# Side-chain preferences of a minibinder against a streptococcal TetR-like domain

A tryptophan, accompanied by several phenylalanines, marks the binding site on the target, a TetR-like C-terminal domain-containing protein from Streptococcus. The binder is a three-helix protein of 64 residues. All structures and effects on binding described here are computed, and none has been tested by experiment.

Target sequence: MKAQIGRASFYRYYSSLEDVLSQQSRHLMQEWGREFEANPQSTPDRVFQSLFQHFQEHKEFYSILYRYQLTQVIVDTIKEKIELTADLPNDVAYGKSFFAYAIFGWINEWISRGMTENPTQLNQLFQEQAGVILGTLQALYRQE

Starting design: SDEDDIRRLLLAIIEAAIVIEENAPGMSPEERRRARSRTGSDLLFAIFARYSPMGRRLFRRLRQ

Co-folded model of the target and the binder:
Amino acid sequence: MKAQIGRASFYRYYSSLEDVLSQQSRHLMQEWGREFEANPQSTPDRVFQSLFQHFQEHKEFYSILYRYQLTQVIVDTIKEKIELTADLPNDVAYGKSFFAYAIFGWINEWISRGMTENPTQLNQLFQEQAGVILGTLQALYRQE
Amino acid sequence: SDEDDIRRLLLAIIEAAIVIEENAPGMSPEERRRARSRTGSDLLFAIFARYSPMGRRLFRRLRQ
């Protein structure tokens, strides 16, 4: 009985913690988006650099998610930011999901490796890899 | 519409990538990297505009 009560209290605490962290993650992401768009000096080519900077500036918060194995909160926050909803046509929903997980995968690898690149360097790598992939696909397609 | 304009942007990006790869043998490694990074940047933004309301608002801003 005491062990089951302790277990039940633990699961209520963990669920409450996840809810708090999820709400904070959504708040931070929305705040970032609002601030980026409100700045008239913001340019589209700096969107992802600004996003990486956001993760670095809030490193302590995001590290809590890793400590508690709650990194799904990050991808769920990205999905919400791009408005991936249940009522979308399937092809749109799959595209949004693919994009959200691609962004998450890039950021997650950077965090797991210790954030050794600064946000400007990380963005340069992001742009370079996208360009390399595009060029590779075009070259292979053209050989057909 | 925004969808049509984003589609046209994506087609322009593909055409730019074709030109870059056709001219790549005459470029230095650094010139190739910069050219590919530029189209990579454009591609990432076009995808962002395609799938994100925030990206779409920024796309509209860029057009004027």
């Amino acid at each position: 009985m005491k062990a089951q009560i302790g277990r039940a209290s633990f699961y209520r605490y963990y669920s409450s913690l996840e809810d708090v962290l999820s709400q904070q993650s959504r708040h931070l992401m929305q705040e970032w988006g609002r601030e980026f768009e409100a700045n008239p000096q913001s340019t589209p080519d700096r969107v992802f650099q600004s996003l990486f900077q956001h993760f670095q500036e809030h490193k302590e918060f995001y590290s809590i998610l890793y400590r508690y194995q709650l990194t799904q909160v990050i991808v769920d926050t990205i999905k919400e930011k791009i408005e991936l909803t249940a009522d979308l046509p399937n092809d749109v929903a799959y595209g949004k999901s693919f994009f959200a997980y691609a962004i998450f995968g890039w950021i997650n690898e950077w965090i797991s490796r210790g954030m050794t690149e600064n946000p400007t360097q990380l963005n340069q790598l992001f742009q370079e890899q996208a360009g390399v992939i595009l060029g590779t696909l075009q070259a292979l397609y053209r050989q057909e | 519409s925004d969808e049509d304009d984003i589609r046209r942007l994506l087609l322009a990006i593909i055409e730019a990538a074709i030109v870059i790869e056709e001219n790549a043998p005459g470029m230095s490694p650094e010139e190739r990297r910069r050219a590919r990074s530029r189209t990579g940047s454009d591609l990432l933004f076009a995808i962002f505009a395609r799938y994100s309301p925030m990206g779409r608002r920024l796309f509209r801003r860029l057009r004027q």

The binder's second helix lays Leu44, Ile47, Phe48 and Tyr51 across a largely nonpolar surface that includes the target's own Phe48, Phe99 and Phe126. The third helix reaches target Trp32, Phe36 and Glu37, while the first runs past target Leu134, Gln138 and Arg142. Each variant is built on, and compared with, the best design so far, called the incumbent.

## F45Y/Y51D

Both mutations fall in the second helix, where Phe45 rests on target Pro44, and Tyr51 lies against target Gly95, Lys96 and Phe99, with a backbone hydrogen bond to Lys96. The variant ranks far worse and is discarded. It cannot be placed reliably on the target. Replacing a broad ring with a short carboxylate plausibly costs packing, although neither mutation is isolated.

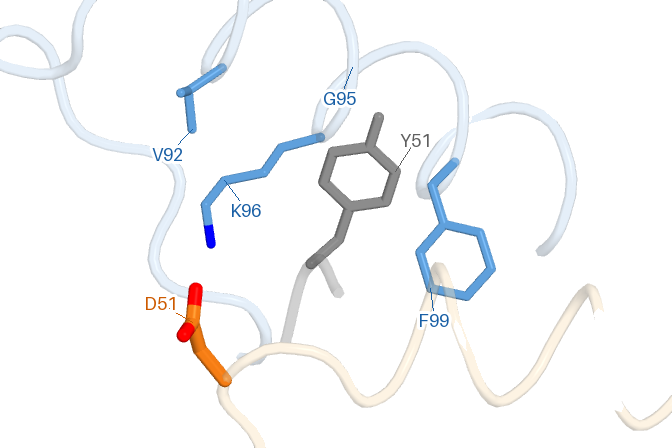
Y51D, overlaid on the earlier design's pose, with the old side chain in gray, the new one in orange, and target Val92, Gly95, Lys96 and Phe99 in blue. Only one of the repeated predictions is pictured each time, with dashes for its possible hydrogen bonds; the text counts only contacts that most of the models share.

## F48W

Binder Phe48, in the second helix, sits against target Val47, Phe48 and Phe99. Enlarging it to tryptophan is predicted to impair binding, so phenylalanine stays. The indole keeps those partners and also reaches target Ile82 and Ile103. Touching more residues need not mean fitting better, and the larger ring may be too bulky here.

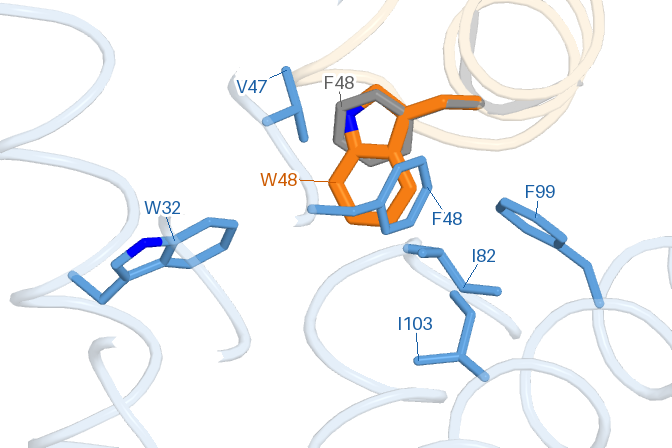
F48W among target Trp32, Val47, Phe48, Ile82, Phe99 and Ile103.

## I14S

Ile14, in the first helix, only grazes target Gln138. With serine in its place, the design ranks better and becomes the incumbent. Ser14 forms a hydrogen bond to Gln138, which suggests that a small polar residue suits this amide better than a branched hydrocarbon does.

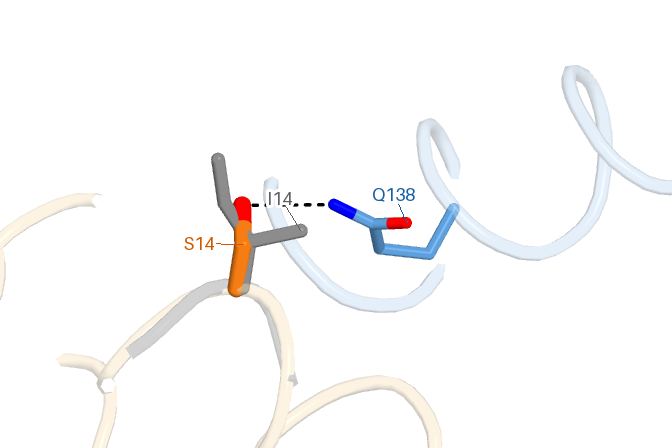
I14S beside target Gln138.

## S37Q/M54E

Ser37, in the second helix, lightly touches target Gln127 and Glu128, while Met54, in the third, nestles against target Trp32, Gly33, Phe36 and Glu37. The double mutant is inferior by the score and is set aside.

Gln37 hydrogen-bonds to target Gln127. Glu54 gains a salt bridge to target Lys81, but leaves Trp32 and Phe36 and lies near the like charge of Glu37. Neighboring contacts also shift: binder Phe48 trades target Phe99 for the vacated rings, and binder Tyr51 loses its backbone hydrogen bond. The new polar bonds may not repay this disturbance.

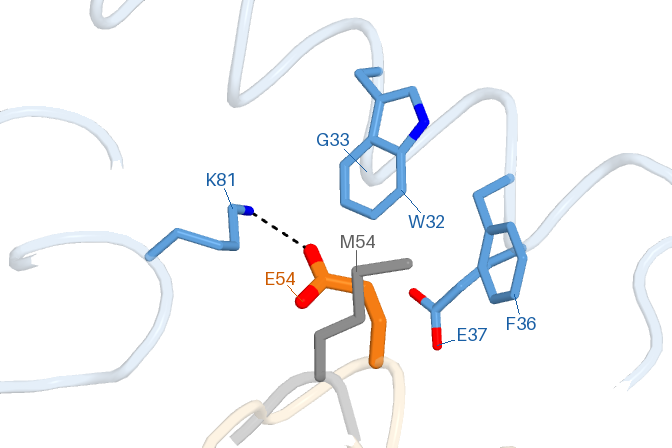
M54E with target Trp32, Gly33, Phe36, Glu37 and Lys81.

## M54F

Here Met54 alone changes, offering a ring to its aromatic partners, target Trp32 and Phe36. The mutation is predicted to destabilize the complex and is not kept. Phe54 retains target Trp32, Gly33 and Glu37 and meets Lys81 in place of Phe36, while binder Leu58 picks up target Val47. A rigid ring probably follows this surface less well than flexible methionine.

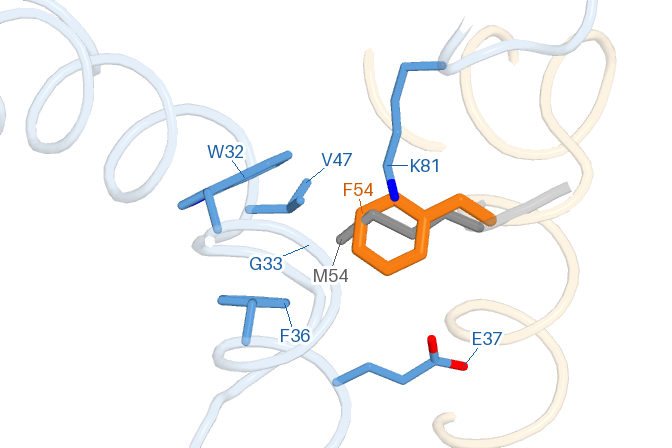
M54F with target Trp32, Gly33, Phe36, Glu37, Val47 and Lys81.

## Y51F/M54A

This variant removes the hydroxyl of Tyr51, which lies over target Gly95, Lys96 and Phe99, and shortens Met54 beside target Trp32. It ranks far worse, leaving the incumbent in place. Phe51 preserves the tyrosine's contacts, including the backbone hydrogen bond, whereas Ala54 reaches only target Glu37. Lost packing against Trp32, Gly33 and Phe36 is the likelier cause, though a cost from Y51F cannot be excluded.

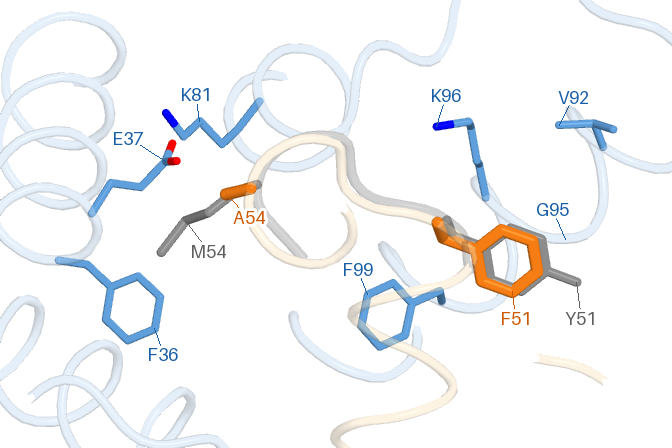
Y51F/M54A with target Phe36, Glu37, Lys81, Val92, Gly95, Lys96 and Phe99.

## S14G/I18E

In the first helix, Ser14 hydrogen-bonds to target Gln138, and Ile18 leans on target Gln138 and Arg142. Mutating both leaves the ranking essentially unchanged, and the incumbent stands. Gly14 bonds to Gln138 through its backbone, and Glu18 merely brushes Gln138 and Arg142, without a salt bridge. The serine hydroxyl seems dispensable in this combination, unless the two mutations offset each other.

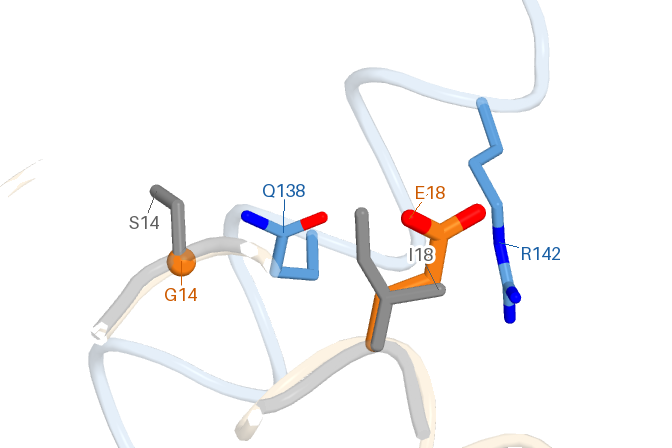
S14G/I18E beside target Gln138 and Arg142.

## S41V/P53N

Ser41, in the second helix, hydrogen-bonds to target Gln127, and Pro53 opens the third helix against target Ile82 and Glu83. Together the mutations are predicted to be damaging, and neither is retained. Val41 touches target Asp45 and Gln127 but has no hydroxyl for the bond. Asn53 gains a backbone hydrogen bond to target Glu83 and gives up Ile82. Either loss could account for the result.

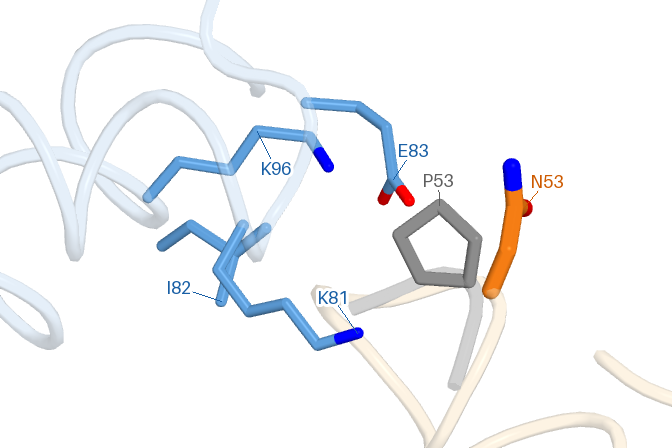
P53N with target Lys81, Ile82, Glu83 and Lys96.

## I18R/I47L

Ile18 contacts target Gln138 and Arg142, while Ile47, in the second helix, meets target Phe99. This pair of mutations is predicted to improve binding, and both join I14S in the new incumbent. Arg18 makes only glancing contact with the same neighbors, and Leu47 remains on Phe99, so the contacts do not explain the gain. Both new residues favor helices more than isoleucine does, which may contribute, but neither can be credited alone.

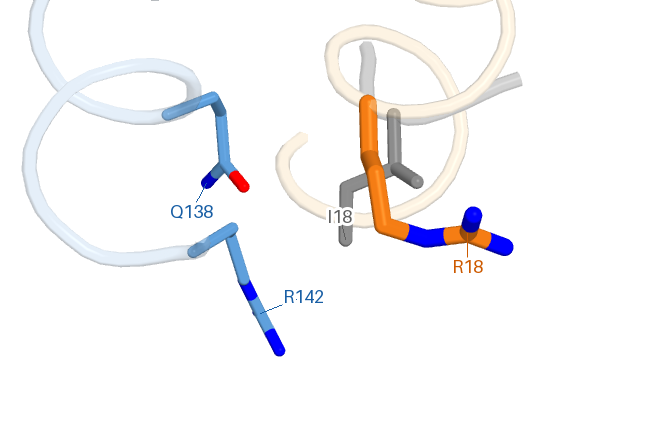
I18R beside target Gln138 and Arg142.

## M54F on the I14S/I18R/I47L background

Met54, still against target Trp32, Gly33, Phe36 and Glu37, is replaced by phenylalanine in the updated design. The variant ranks worse, and methionine remains. This time the ring keeps all of those partners and adds target Lys81, whose positive charge now also lies near binder Arg57. Since contact with Phe36 survives, shape seems a better explanation than any missing partner.

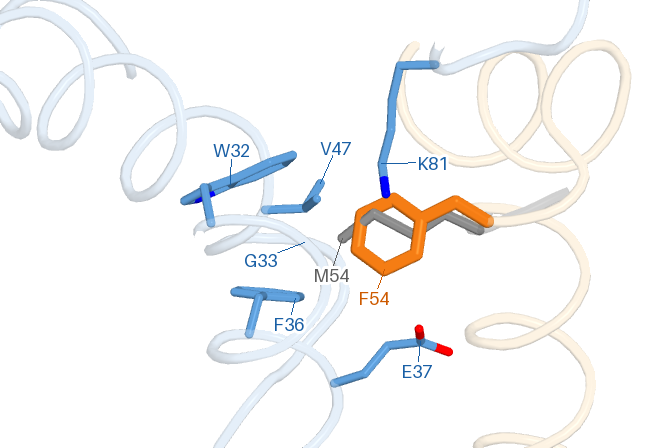
M54F amid target Trp32, Gly33, Phe36, Glu37, Val47 and Lys81.

## R18T

Arg18 skims target Gln138 and Arg142 from the first helix. Threonine is predicted to be tolerated, with no clear advantage, so arginine is kept. Thr18 hydrogen-bonds to Gln138 and rests against Arg142. Such a bond may add little at the rim of an interface, where water competes for the same groups.

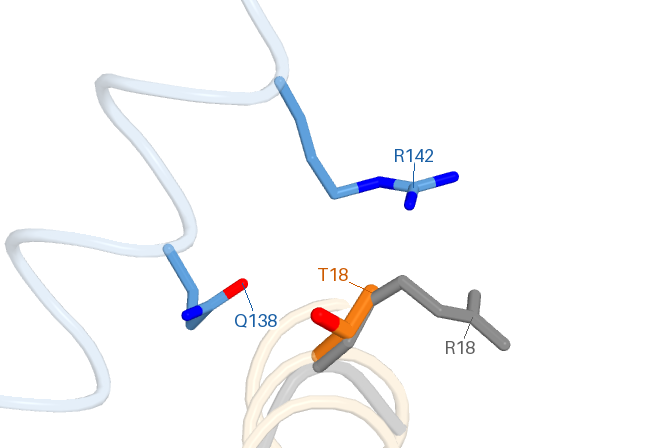
R18T beside target Gln138 and Arg142.

## N23E/M54F

Asn23, in the first helix, has no persistent contact with the target, whereas Met54 occupies the patch around target Trp32 and Phe36. By the score, the variant is far inferior, and it is dropped. Glu23 likewise finds no stable partner, and Phe54 again adds target Lys81 to methionine's contacts. The penalty exceeds that of M54F alone, for reasons the contacts do not reveal.

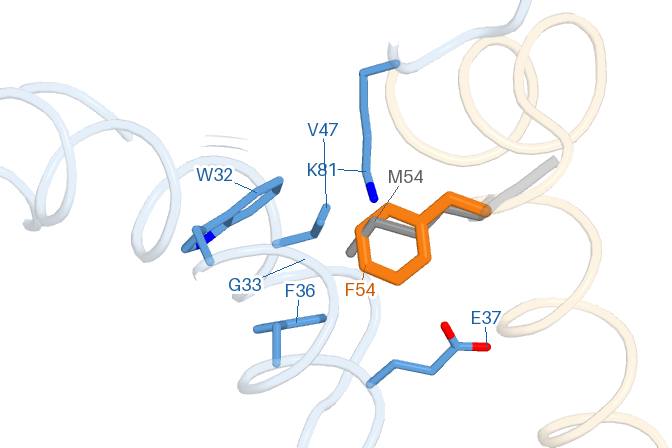
M54F in the N23E/M54F variant, with target residues including Trp32, Phe36 and Lys81.

## R36Y/M54F

Arg36, in the second helix, lies over target Gly131, and it is mutated along with Met54, the neighbor of target Trp32. The combination is predicted to destabilize the complex severely and is rejected. Tyr36 covers target Gly131 and Val132, while Phe54 spans the methionine site and target Lys81. Tyrosine appears to compound the cost of M54F despite its broader contact.

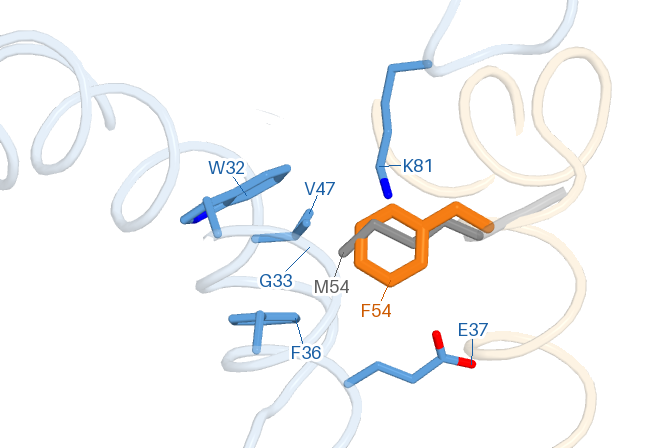
M54F in the R36Y/M54F variant, with target residues including Trp32, Phe36 and Glu37.

## D5A/M54F

Asp5, early in the first helix, has no lasting target partner, and its replacement accompanies that of Met54 at target Trp32 and Phe36. The result ranks worse than the incumbent, which is retained. Ala5 also makes no steady contact, and Phe54 sits as before. The phenylalanine is probably enough to explain the decline.

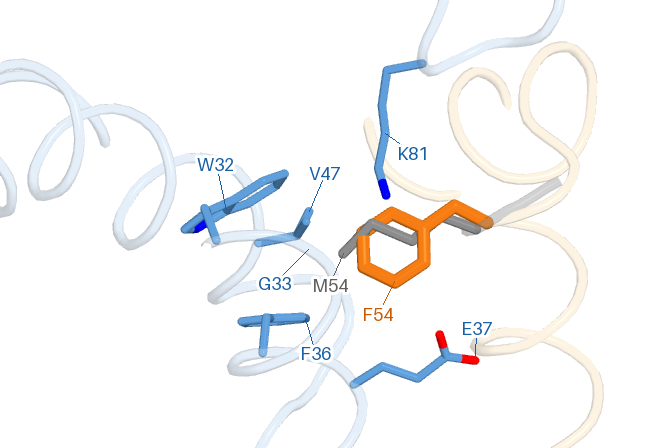
M54F in the D5A/M54F variant, with target residues including Trp32, Gly33 and Phe36.

## E21D/F45Y

Glu21 reaches from the first helix to target Gly135, and Phe45 from the second to target Pro44. The two mutations are predicted to impair binding and are not carried forward. The shorter Asp21 loses its hold on the target, while Tyr45 stays on Pro44. Reduced reach is a plausible cause, but F45Y, never tested alone, may share the blame.

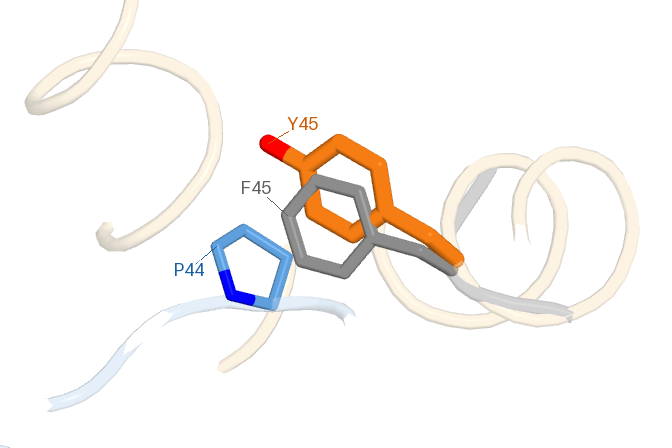
F45Y against target Pro44.

## S37D

Ser37, in the second helix, makes marginal contact with target Gln124, Gln127 and Glu128. Aspartate is predicted to be damaging, so serine stays. Asp37 presses against target Glu128, and binder Arg33 loses its contact with that glutamate. Farther off, binder Met54 and Arg57 come close to target Lys81. Placing one carboxylate beside another is a likely source of the penalty.

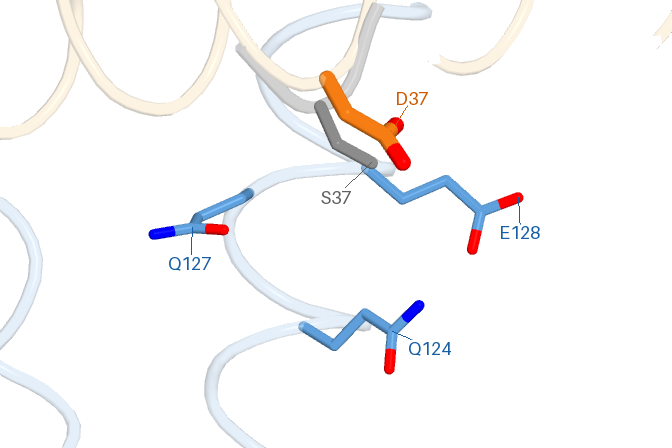
S37D with target Gln124, Gln127 and Glu128.

## T39V

Thr39, in the second helix, just reaches target Gly131. Valine ranks about the same and is not adopted. It grazes target Leu134 instead, and with so little contact, exchanging a hydroxyl for a methyl group presumably matters little.

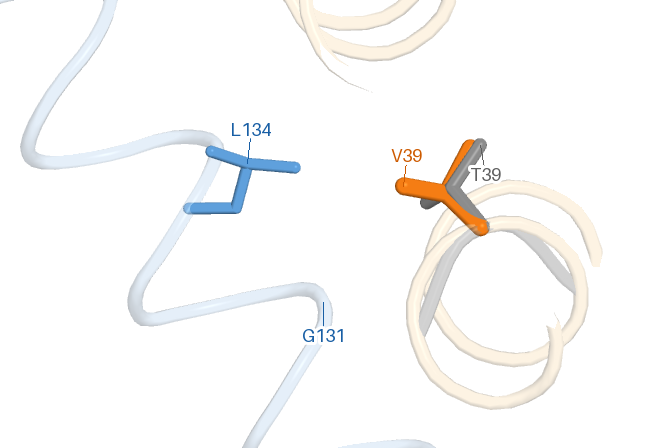
T39V near target Gly131 and Leu134.

## The final design and the target's preferences

The best design overall carries I14S/I18R/I47L. It ranks far better than the starting design, and its interface is predicted with confidence.

Final sequence: SDEDDIRRLLLAISEAARVIEENAPGMSPEERRRARSRTGSDLLFALFARYSPMGRRLFRRLRQ

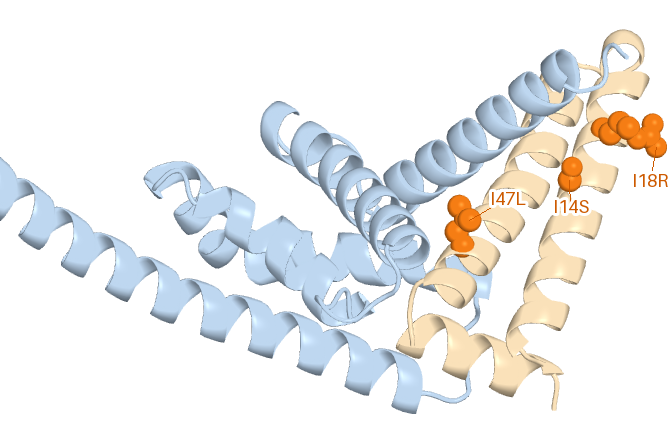
The whole final complex, with the target in pale blue, the binder in pale orange and the I14S/I18R/I47L side chains as orange spheres.

The predictions favor a nonpolar core on the binder's second helix: Leu44 against target Phe48 and Phe126, Leu47 against target Phe99, phenylalanine rather than tryptophan at position 48, and probably an aromatic ring at 51. On the third helix they favor methionine at 54, beside target Trp32 and Phe36. Phenylalanine there ranks worse on its own, as do the paired variants containing alanine or glutamate.

Around this core, the favored design has small polar residues, with Ser14 bonded to target Gln138 and Ser41 to target Gln127. Binder Arg57 and Arg61 engage target Glu37, although these arginines, like Leu44, are never varied. Binder Glu21, Phe45 and Pro53 seem worth keeping, on the evidence of paired mutations only, while positions 18 and 39 allow some latitude. The predictions argue against an acid at binder position 37, next to target Glu128, and against enlarging core side chains simply to touch more of the target.